# Nanobody swaps against a Microvirga DUF6894 family protein

This site posed a mixed chemical problem: a helical face carrying both hydrophobic side chains and glutamates, with more acidic residues on a nearby loop. A binder had to cover the greasy surface without burying those charges unpaired. The target was a DUF6894 family protein from Microvirga, possibly a single domain of it, and the binder was a nanobody.

Target sequence: MRYYFNLTNGEVAIRDEEGVDVSDIQMAMIYALEVVEELRAEDSTNSELWRGWRLEIVDAAGRMVQSIPLEAPSVQ

Starting nanobody: QVQLQESGGGLVQAGGSLRLSCAASGSDADIRVLTWYRQAPGKQREWVATMTSSGITYYASSVEGRFTLSRDNAKNTVYLQMNSLKPEDTAVYYCNLFRLRKEYWGQGTQVTVSS

Predicted starting complex, target first:
């Protein structure tokens, strides 16, 4: 099945026009975690870049099936 | 670009333990998210466990409490410690990761749990 991995902060959207073919939603979730970890690693010195942003998994019918925040959890 | 190699499988009695390894190599082979799957004969492939580079781990309910993920970043290797093994854990175990929208799979390692 093809899923799309869009970035948004609620006002601006960066759409994944290509998508990724994976066997099911669980595989799509795993791929989404890879994307999130990659984006966080590229911004390791400035986590402010992705404040308020989320990665949204959208199926081929256009339905959002999951949303993952890009902000790293707060550390005390 | 990325090559994955599983090892550590074998034959073990029920209640026993094994530790599987998945080593990643190649250009840009740093592990960010690594997943273990398993497939028994005549069954669909089943998700087992996932580890992120931030140290977060996820487990299938069938293995939670018995299997533990860990990693050695210097060796670019993720381990699956399997304890309290049951005959129903018998399967070929595969590791998997994504890089640049492509899936990479290891060749698999056989785990056989006898009663």

All structures were computed, and each effect came from comparing predicted interfaces rather than from measurement. Numbering runs sequentially along each chain, not by an antibody scheme. Every swap was made in the binder, and each candidate was compared with its parent, the best design up to that point.

## R101K

Binder Arg101, in CDR3, formed salt bridges with target Asp16 and Glu18, hydrogen-bonded to the Gly19 backbone and lay against Val20 and Tyr31. Put simply, R101K made the predicted grip much weaker, and it was dropped. No reliable binding mode emerged. Lysine keeps the charge, so the loop probably needed arginine's broad guanidinium group, which can reach several partners at once.

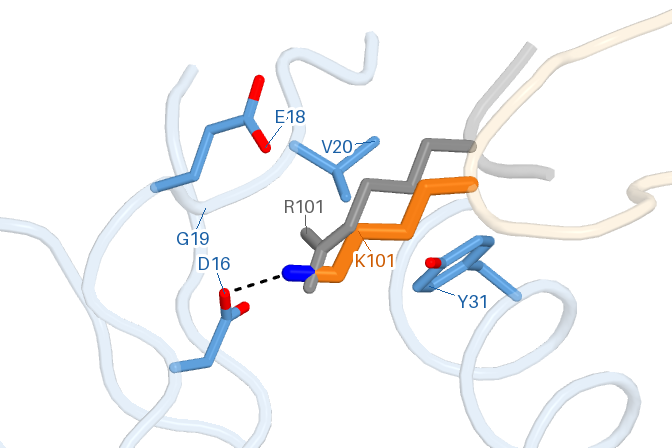
R101K beside target Asp16, Glu18, Gly19, Val20 and Tyr31, with the old side chain gray, the new one orange and target residues blue. Dashes in these pictures mark polar contacts in a single prediction; the discussion ignores those that don't recur across predictions.

## Y58D

Tyr58, in CDR2, only grazed target Leu33. The Y58D candidate was predicted to bind more tightly and became the parent. Asp58 made no lasting contact with the target, so the contacts did not explain the gain.

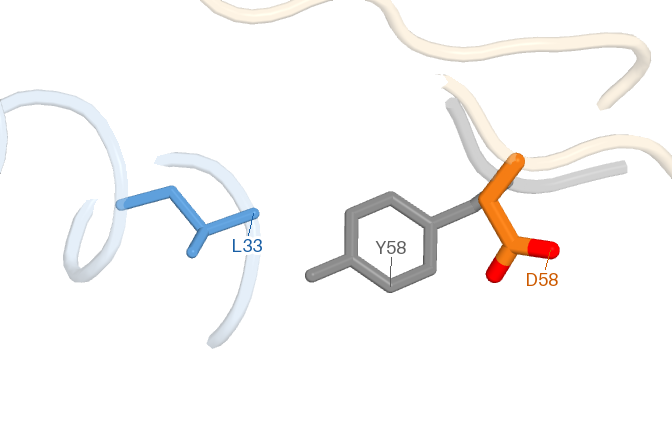
Y58D near target Leu33.

## S53R/R101M

Ser53, in CDR2, hydrogen-bonded to target Glu37, while Arg101 held the loop at target Asp16 and Glu18. With S53R/R101M introduced, the modelled complex was far weaker, and the pair was discarded. The binder could not be placed with confidence. Methionine cannot form Arg101's salt bridges, a plausible cause, though S53R may have contributed.

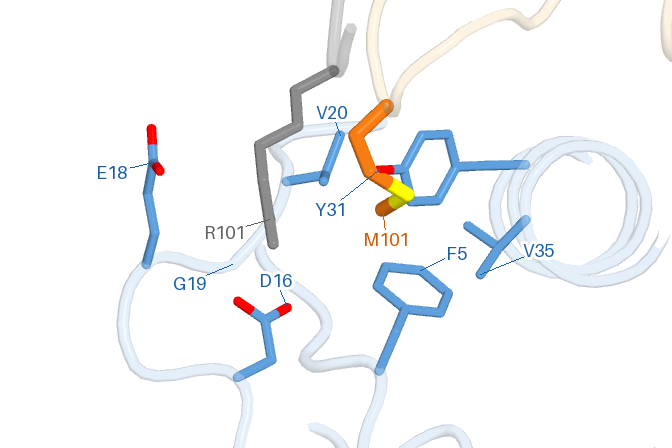
R101M overlaid on the parent's pose, with target Asp16, Glu18, Gly19, Val20 and Tyr31.

## F98M

Phe98, in CDR3, covered target Val22, Met27, Ile30, Tyr31 and Glu34. Predicted affinity for F98M went sharply down, and the parent stayed. The model found no convincing arrangement. Methionine is also hydrophobic, but its flexible chain may have defined this central contact too poorly.

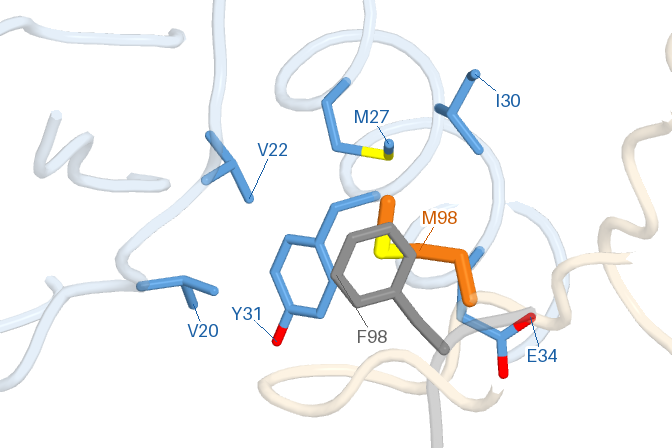
F98M overlaid on the parent's pose, with target Val22, Met27, Ile30, Tyr31 and Glu34.

## V33A/T50I

Val33, in CDR1, rested against target Leu33, Glu34 and Glu37, with a backbone hydrogen bond to Glu34. Thr50, in CDR2, brushed target Ile30. The takeaway for V33A/T50I was a steep decline in predicted binding, so neither swap was kept. Placement became uncertain. Alanine may have left a gap against the helix, or isoleucine may have crowded it.

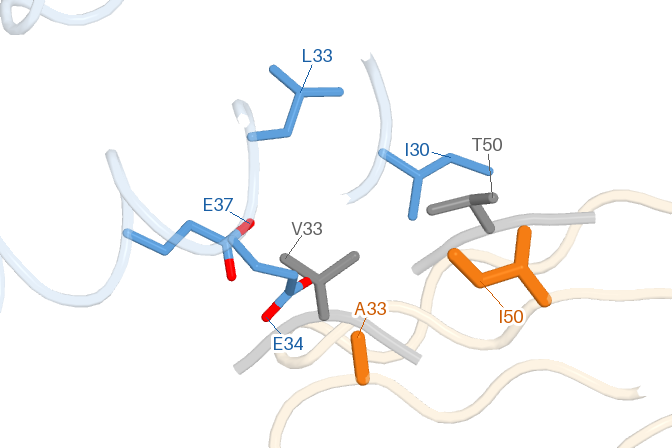
V33A/T50I with target Ile30, Leu33, Glu34 and Glu37.

## V33D/T35H

This candidate changed Val33, beside target Leu33, Glu34 and Glu37, and its CDR1 neighbour Thr35, which touched target Ile30. V33D/T35H left the binder expected to stick far less tightly, and it was rejected. No dependable complex was modelled. Aspartate would face like charges and histidine would add bulk near Ile30, and either could have been responsible.

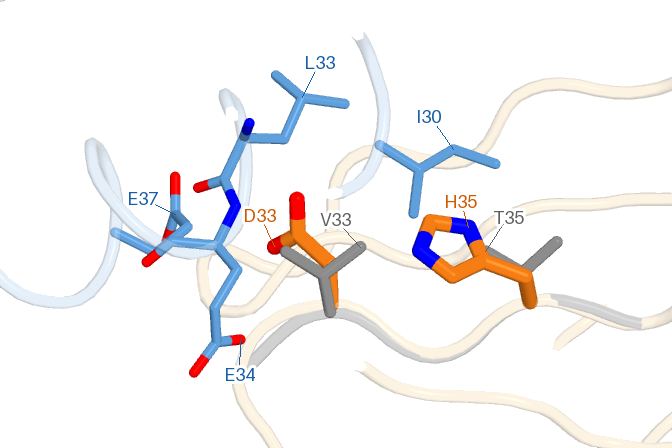
V33D/T35H overlaid on the parent's pose, with target Ile30, Leu33, Glu34 and Glu37.

## R32S

Arg32, in CDR1, stretched across target Glu34, Glu37 and Glu38 and formed a salt bridge with Glu34. On evaluation, R32S was a much looser predicted binder than the parent and was set aside. Its position on the target was unresolved. Short, neutral serine presumably could neither span the glutamates nor offset their charge.

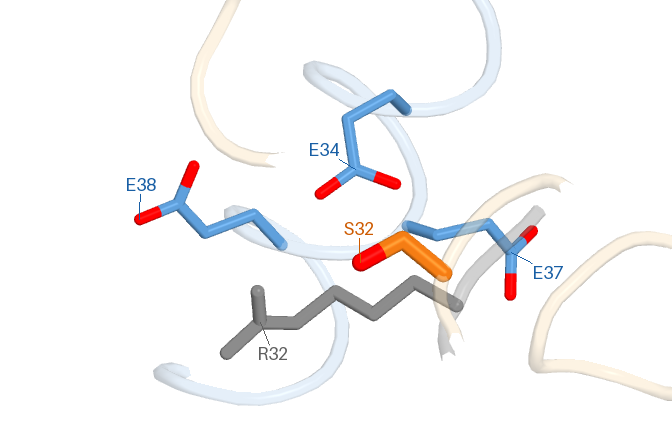
R32S overlaid on the parent's pose, with target Glu34, Glu37 and Glu38.

## F98V

The Phe98 ring lay over target Val22, Met27, Ile30, Tyr31 and Glu34. When F98V was introduced, the predicted complex was tighter, and this candidate became the parent.

Val98 retained target Ile30, Tyr31 and Glu34, and binder Tyr37 now reached Ile30. Binder Arg32 moved its salt bridge from target Glu34 to Glu38, Arg99 gained one with Glu38, and Arg101 let go of Glu18. Compact, branched valine may have let the binder settle differently on the helix while offering a firmer shape than methionine.

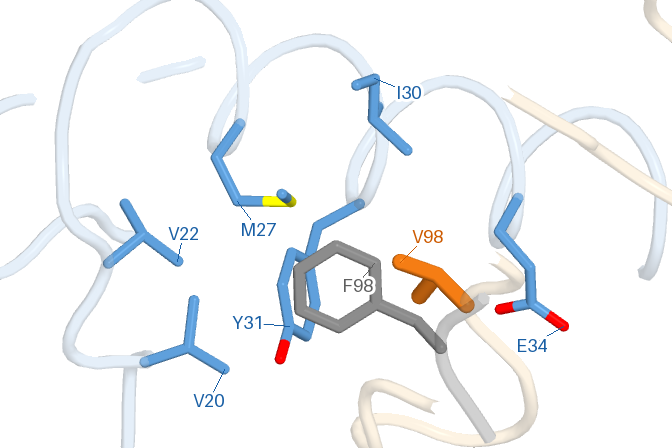
F98V with target Val22, Met27, Ile30, Tyr31 and Glu34.

## V33K/S53K

Val33 contacted target Leu33 and Glu34, and Ser53 hydrogen-bonded to target Glu37. Computed affinity fell heavily for V33K/S53K, leaving the parent in place. The model gave no trustworthy docking. Positive charge might seem suited to this acidic helix, but a long lysine may not have fitted at one or both positions.

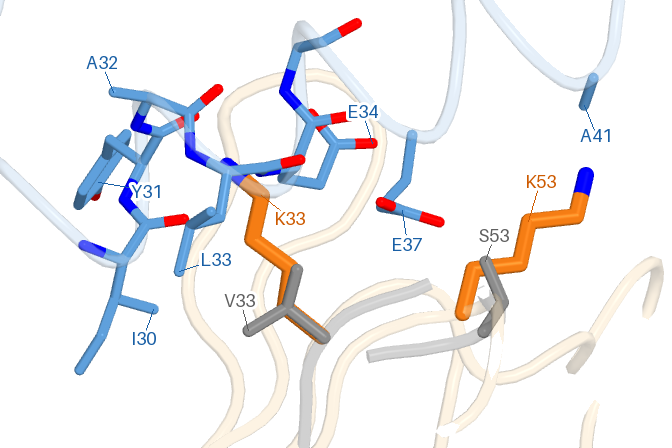
V33K/S53K overlaid on the parent's pose, with target residues including Leu33, Glu34 and Glu37.

## T35S/I56V

Thr35 sat against target Ile30, and Ile56, in CDR2, against target Pro73. For T35S/I56V, predicted binding improved, and both swaps were carried forward. Ser35 only skimmed Ile30, and Val56 had no consistent partner. Each swap removed a methyl group and may have eased crowding, but the contacts offered no clear explanation and neither swap was isolated.

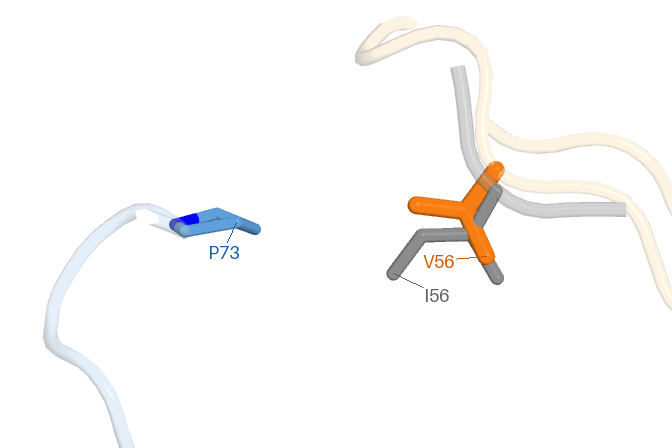
I56V near target Pro73.

## S54R/L100I

Ser54, in CDR2, hydrogen-bonded to target Glu37 through both backbone and side chain, while Leu100, in CDR3, grazed target Glu34. In short, S54R/L100I was predicted to hold the target far less tightly and was dropped. The binding mode became doubtful. Arginine may have disrupted serine's close grip on Glu37, although an effect of isoleucine on CDR3 could not be excluded.

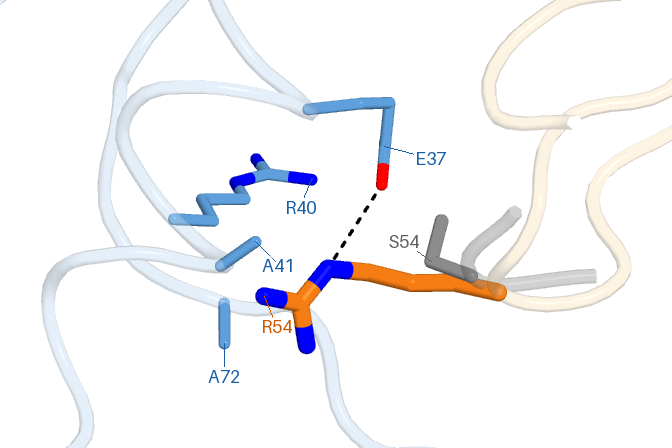
S54R with target Glu37, Arg40, Ala41 and Ala72.

## S35T/V98F

Ser35 lightly touched target Ile30, and Val98 contacted target Ile30, Tyr31 and Glu34. The S35T/V98F candidate, which restored both starting residues, was modelled as a much looser binder and was not kept.

Thr35 again pressed on Ile30, and Phe98 regained target Val22 and Met27. However, binder Tyr37 lost Ile30, Arg99 lost its salt bridge to target Glu38, and Arg32 switched back to Glu34. This largely reversed the shifts seen with F98V, suggesting that the larger residues gained local contact at the expense of overall fit.

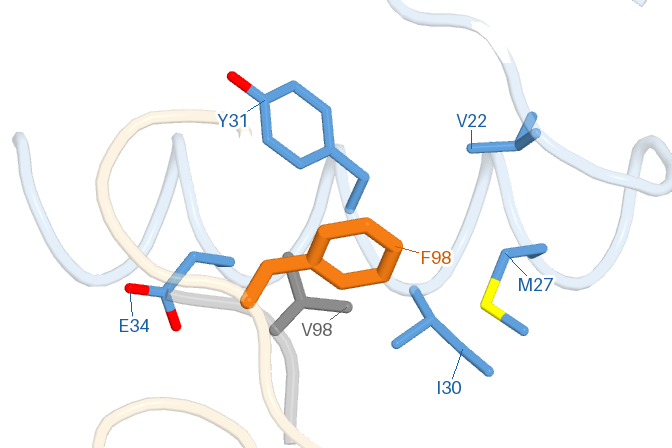
V98F with target Val22, Met27, Ile30, Tyr31 and Glu34.

## R32E/V33N

Arg32 paired with target Glu38 and lay along Glu34 and Glu37, while Val33 touched target Leu33 and Glu34. Introducing R32E/V33N gave a far weaker predicted complex, so the parent stood. No credible placement was found. A glutamate would probably be repelled by the acidic cluster, and polar asparagine may have suited Leu33 poorly.

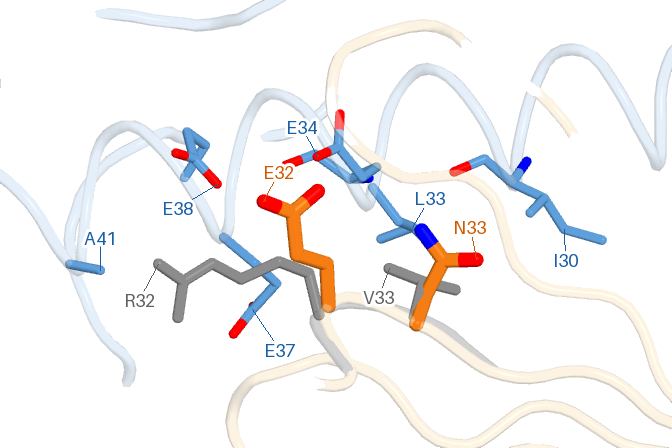
R32E/V33N overlaid on the parent's pose, with target Leu33, Glu34, Glu37 and Glu38.

## N96T/L100G

In CDR3, Asn96 made glancing contact with target Met27 and Ile30, as Leu100 did with target Glu34. Predicted affinity went up with N96T/L100G, making this the new parent.

Thr96 just reached Met27, and Gly100 had no regular contact. Elsewhere, binder Val33 gained target Glu37 and Ser35 closed on Ile30. Binder Arg32 returned its salt bridge to Glu34, and both it and Arg99 lost their bridges to Glu38, which therefore seemed dispensable. Glycine may have relaxed the loop, or threonine may have supported it better.

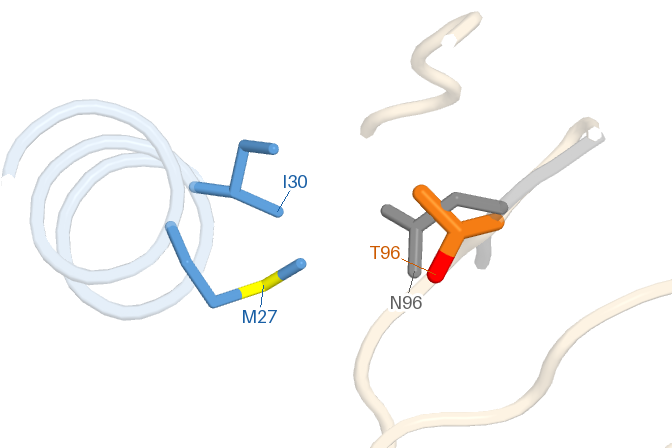
N96T with target Met27 and Ile30.

## V56M/E103D

In this parent, Val56 touched target Pro73, and Glu103, in CDR3, lay against target Met27 and Tyr31. The upshot of V56M/E103D was that predicted binding held about steady, and the parent was retained. Met56 contacted target Leu33 instead, and Asp103 hydrogen-bonded to Tyr31 but left Met27. Binder Arg32 gained a salt bridge with target Glu38, while Arg101 lost Val20. Gains and losses may have cancelled.

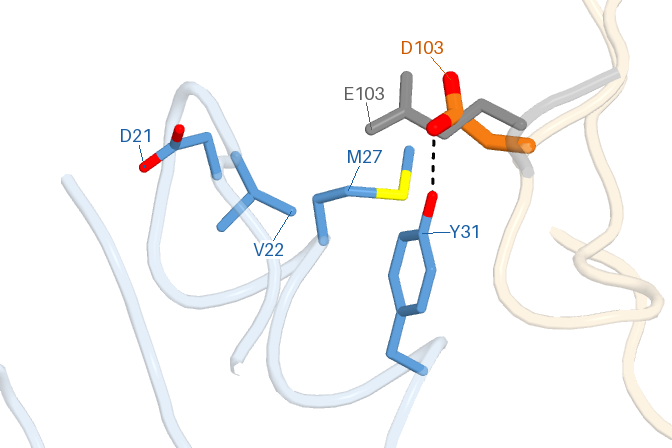
E103D with target Asp21, Val22, Met27 and Tyr31.

## R32K

Arg32 spanned target Glu34, Glu37 and Glu38, with its salt bridge on Glu34. Simply put, R32K greatly loosened the predicted hold, and it was discarded.

Lys32 still touched Glu34 and Glu38 but lost Glu37 and the salt bridge. Binder Tyr37 lost a hydrogen bond to the target Met27 backbone, and Thr52 and Val56 lost target Leu33 and Pro73, respectively. New contacts from binder Val33, Thr96 and Arg101 apparently did not compensate. As at position 101, arginine's shape seemed to matter along with its charge.

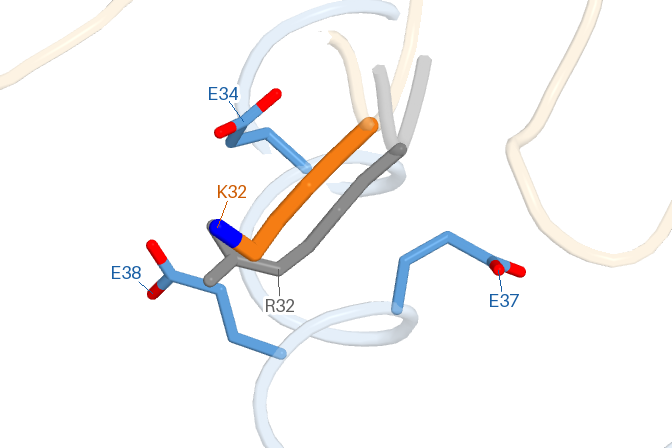
R32K with target Glu34, Glu37 and Glu38.

## S53M

The Ser53 hydroxyl hydrogen-bonded to target Glu37. The S53M candidate was predicted to bind about as tightly as the parent, which was kept. Met53 only brushed Glu37. The lost bond was probably expendable because neighbouring Ser54 could also hold that glutamate.

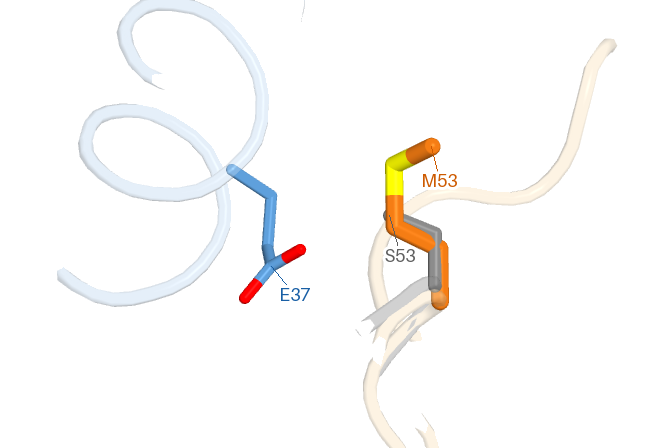
S53M beside target Glu37.

## S53L

Ser53, with its hydrogen bond to target Glu37, was here changed to leucine. With S53L introduced, the modelled complex was essentially no different in strength, and the swap was not adopted. Leu53 rested against Glu37. Together with S53M, this suggested room for a larger neutral side chain, without any reward.

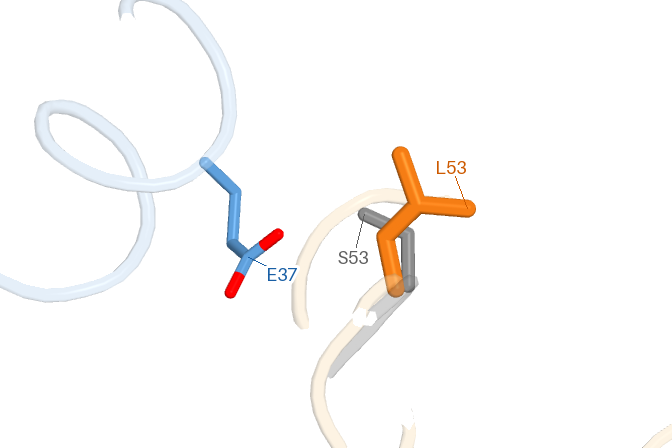
S53L beside target Glu37.

## The final design

The best design was the N96T/L100G candidate, which carried T35S/I56V/Y58D/N96T/F98V/L100G relative to the start. It was predicted to bind far better than the starting nanobody, with a confidently modelled interface.

Final nanobody: QVQLQESGGGLVQAGGSLRLSCAASGSDADIRVLSWYRQAPGKQREWVATMTSSGVTDYASSVEGRFTLSRDNAKNTVYLQMNSLKPEDTAVYYCTLVRGRKEYWGQGTQVTVSS

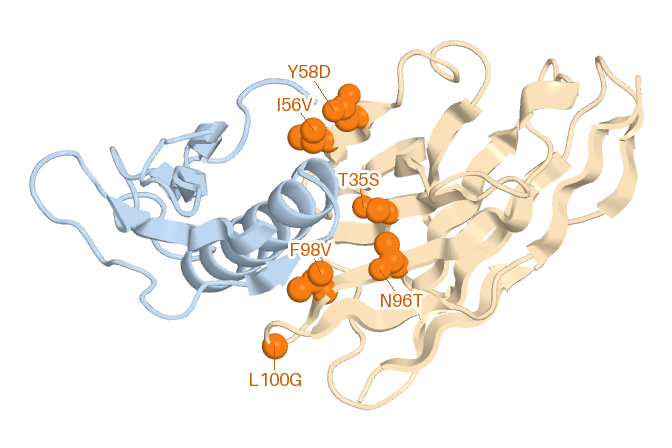
The whole final complex, with the target pale blue, the binder pale orange and side chains that differ from the start as orange spheres.

## What this target wants from a binder

The predictions favored arginine at binder positions 32 and 101, facing the target's helical glutamates and its Asp16 loop, respectively. Lysine replaced neither. Binder Arg99 added a salt bridge to target Glu34, and Ser54 hydrogen-bonded to target Glu37, although neither was tested alone.

On the hydrophobic surface, the predictions favored compact side chains. Val98 suited target Ile30 and Tyr31 better than phenylalanine, and methionine fared much worse than the ring. Val33 covered target Leu33, and every candidate replacing it did badly, always alongside another swap. Framework Tyr37, Trp47 and Trp105, never varied, completed the contact around target Asp24, Gln26 and Met27.

Asp58 was favored despite making no steady contact, while Ser35 with Val56, and Thr96 with Gly100, were favored only as pairs. Position 53 tolerated methionine or leucine. The predictions argued against removing either key arginine, restoring the bulkier pair at 35 and 98, or assuming that extra positive charge would help: every candidate adding it at 33, 53 or 54 was predicted to bind far more weakly.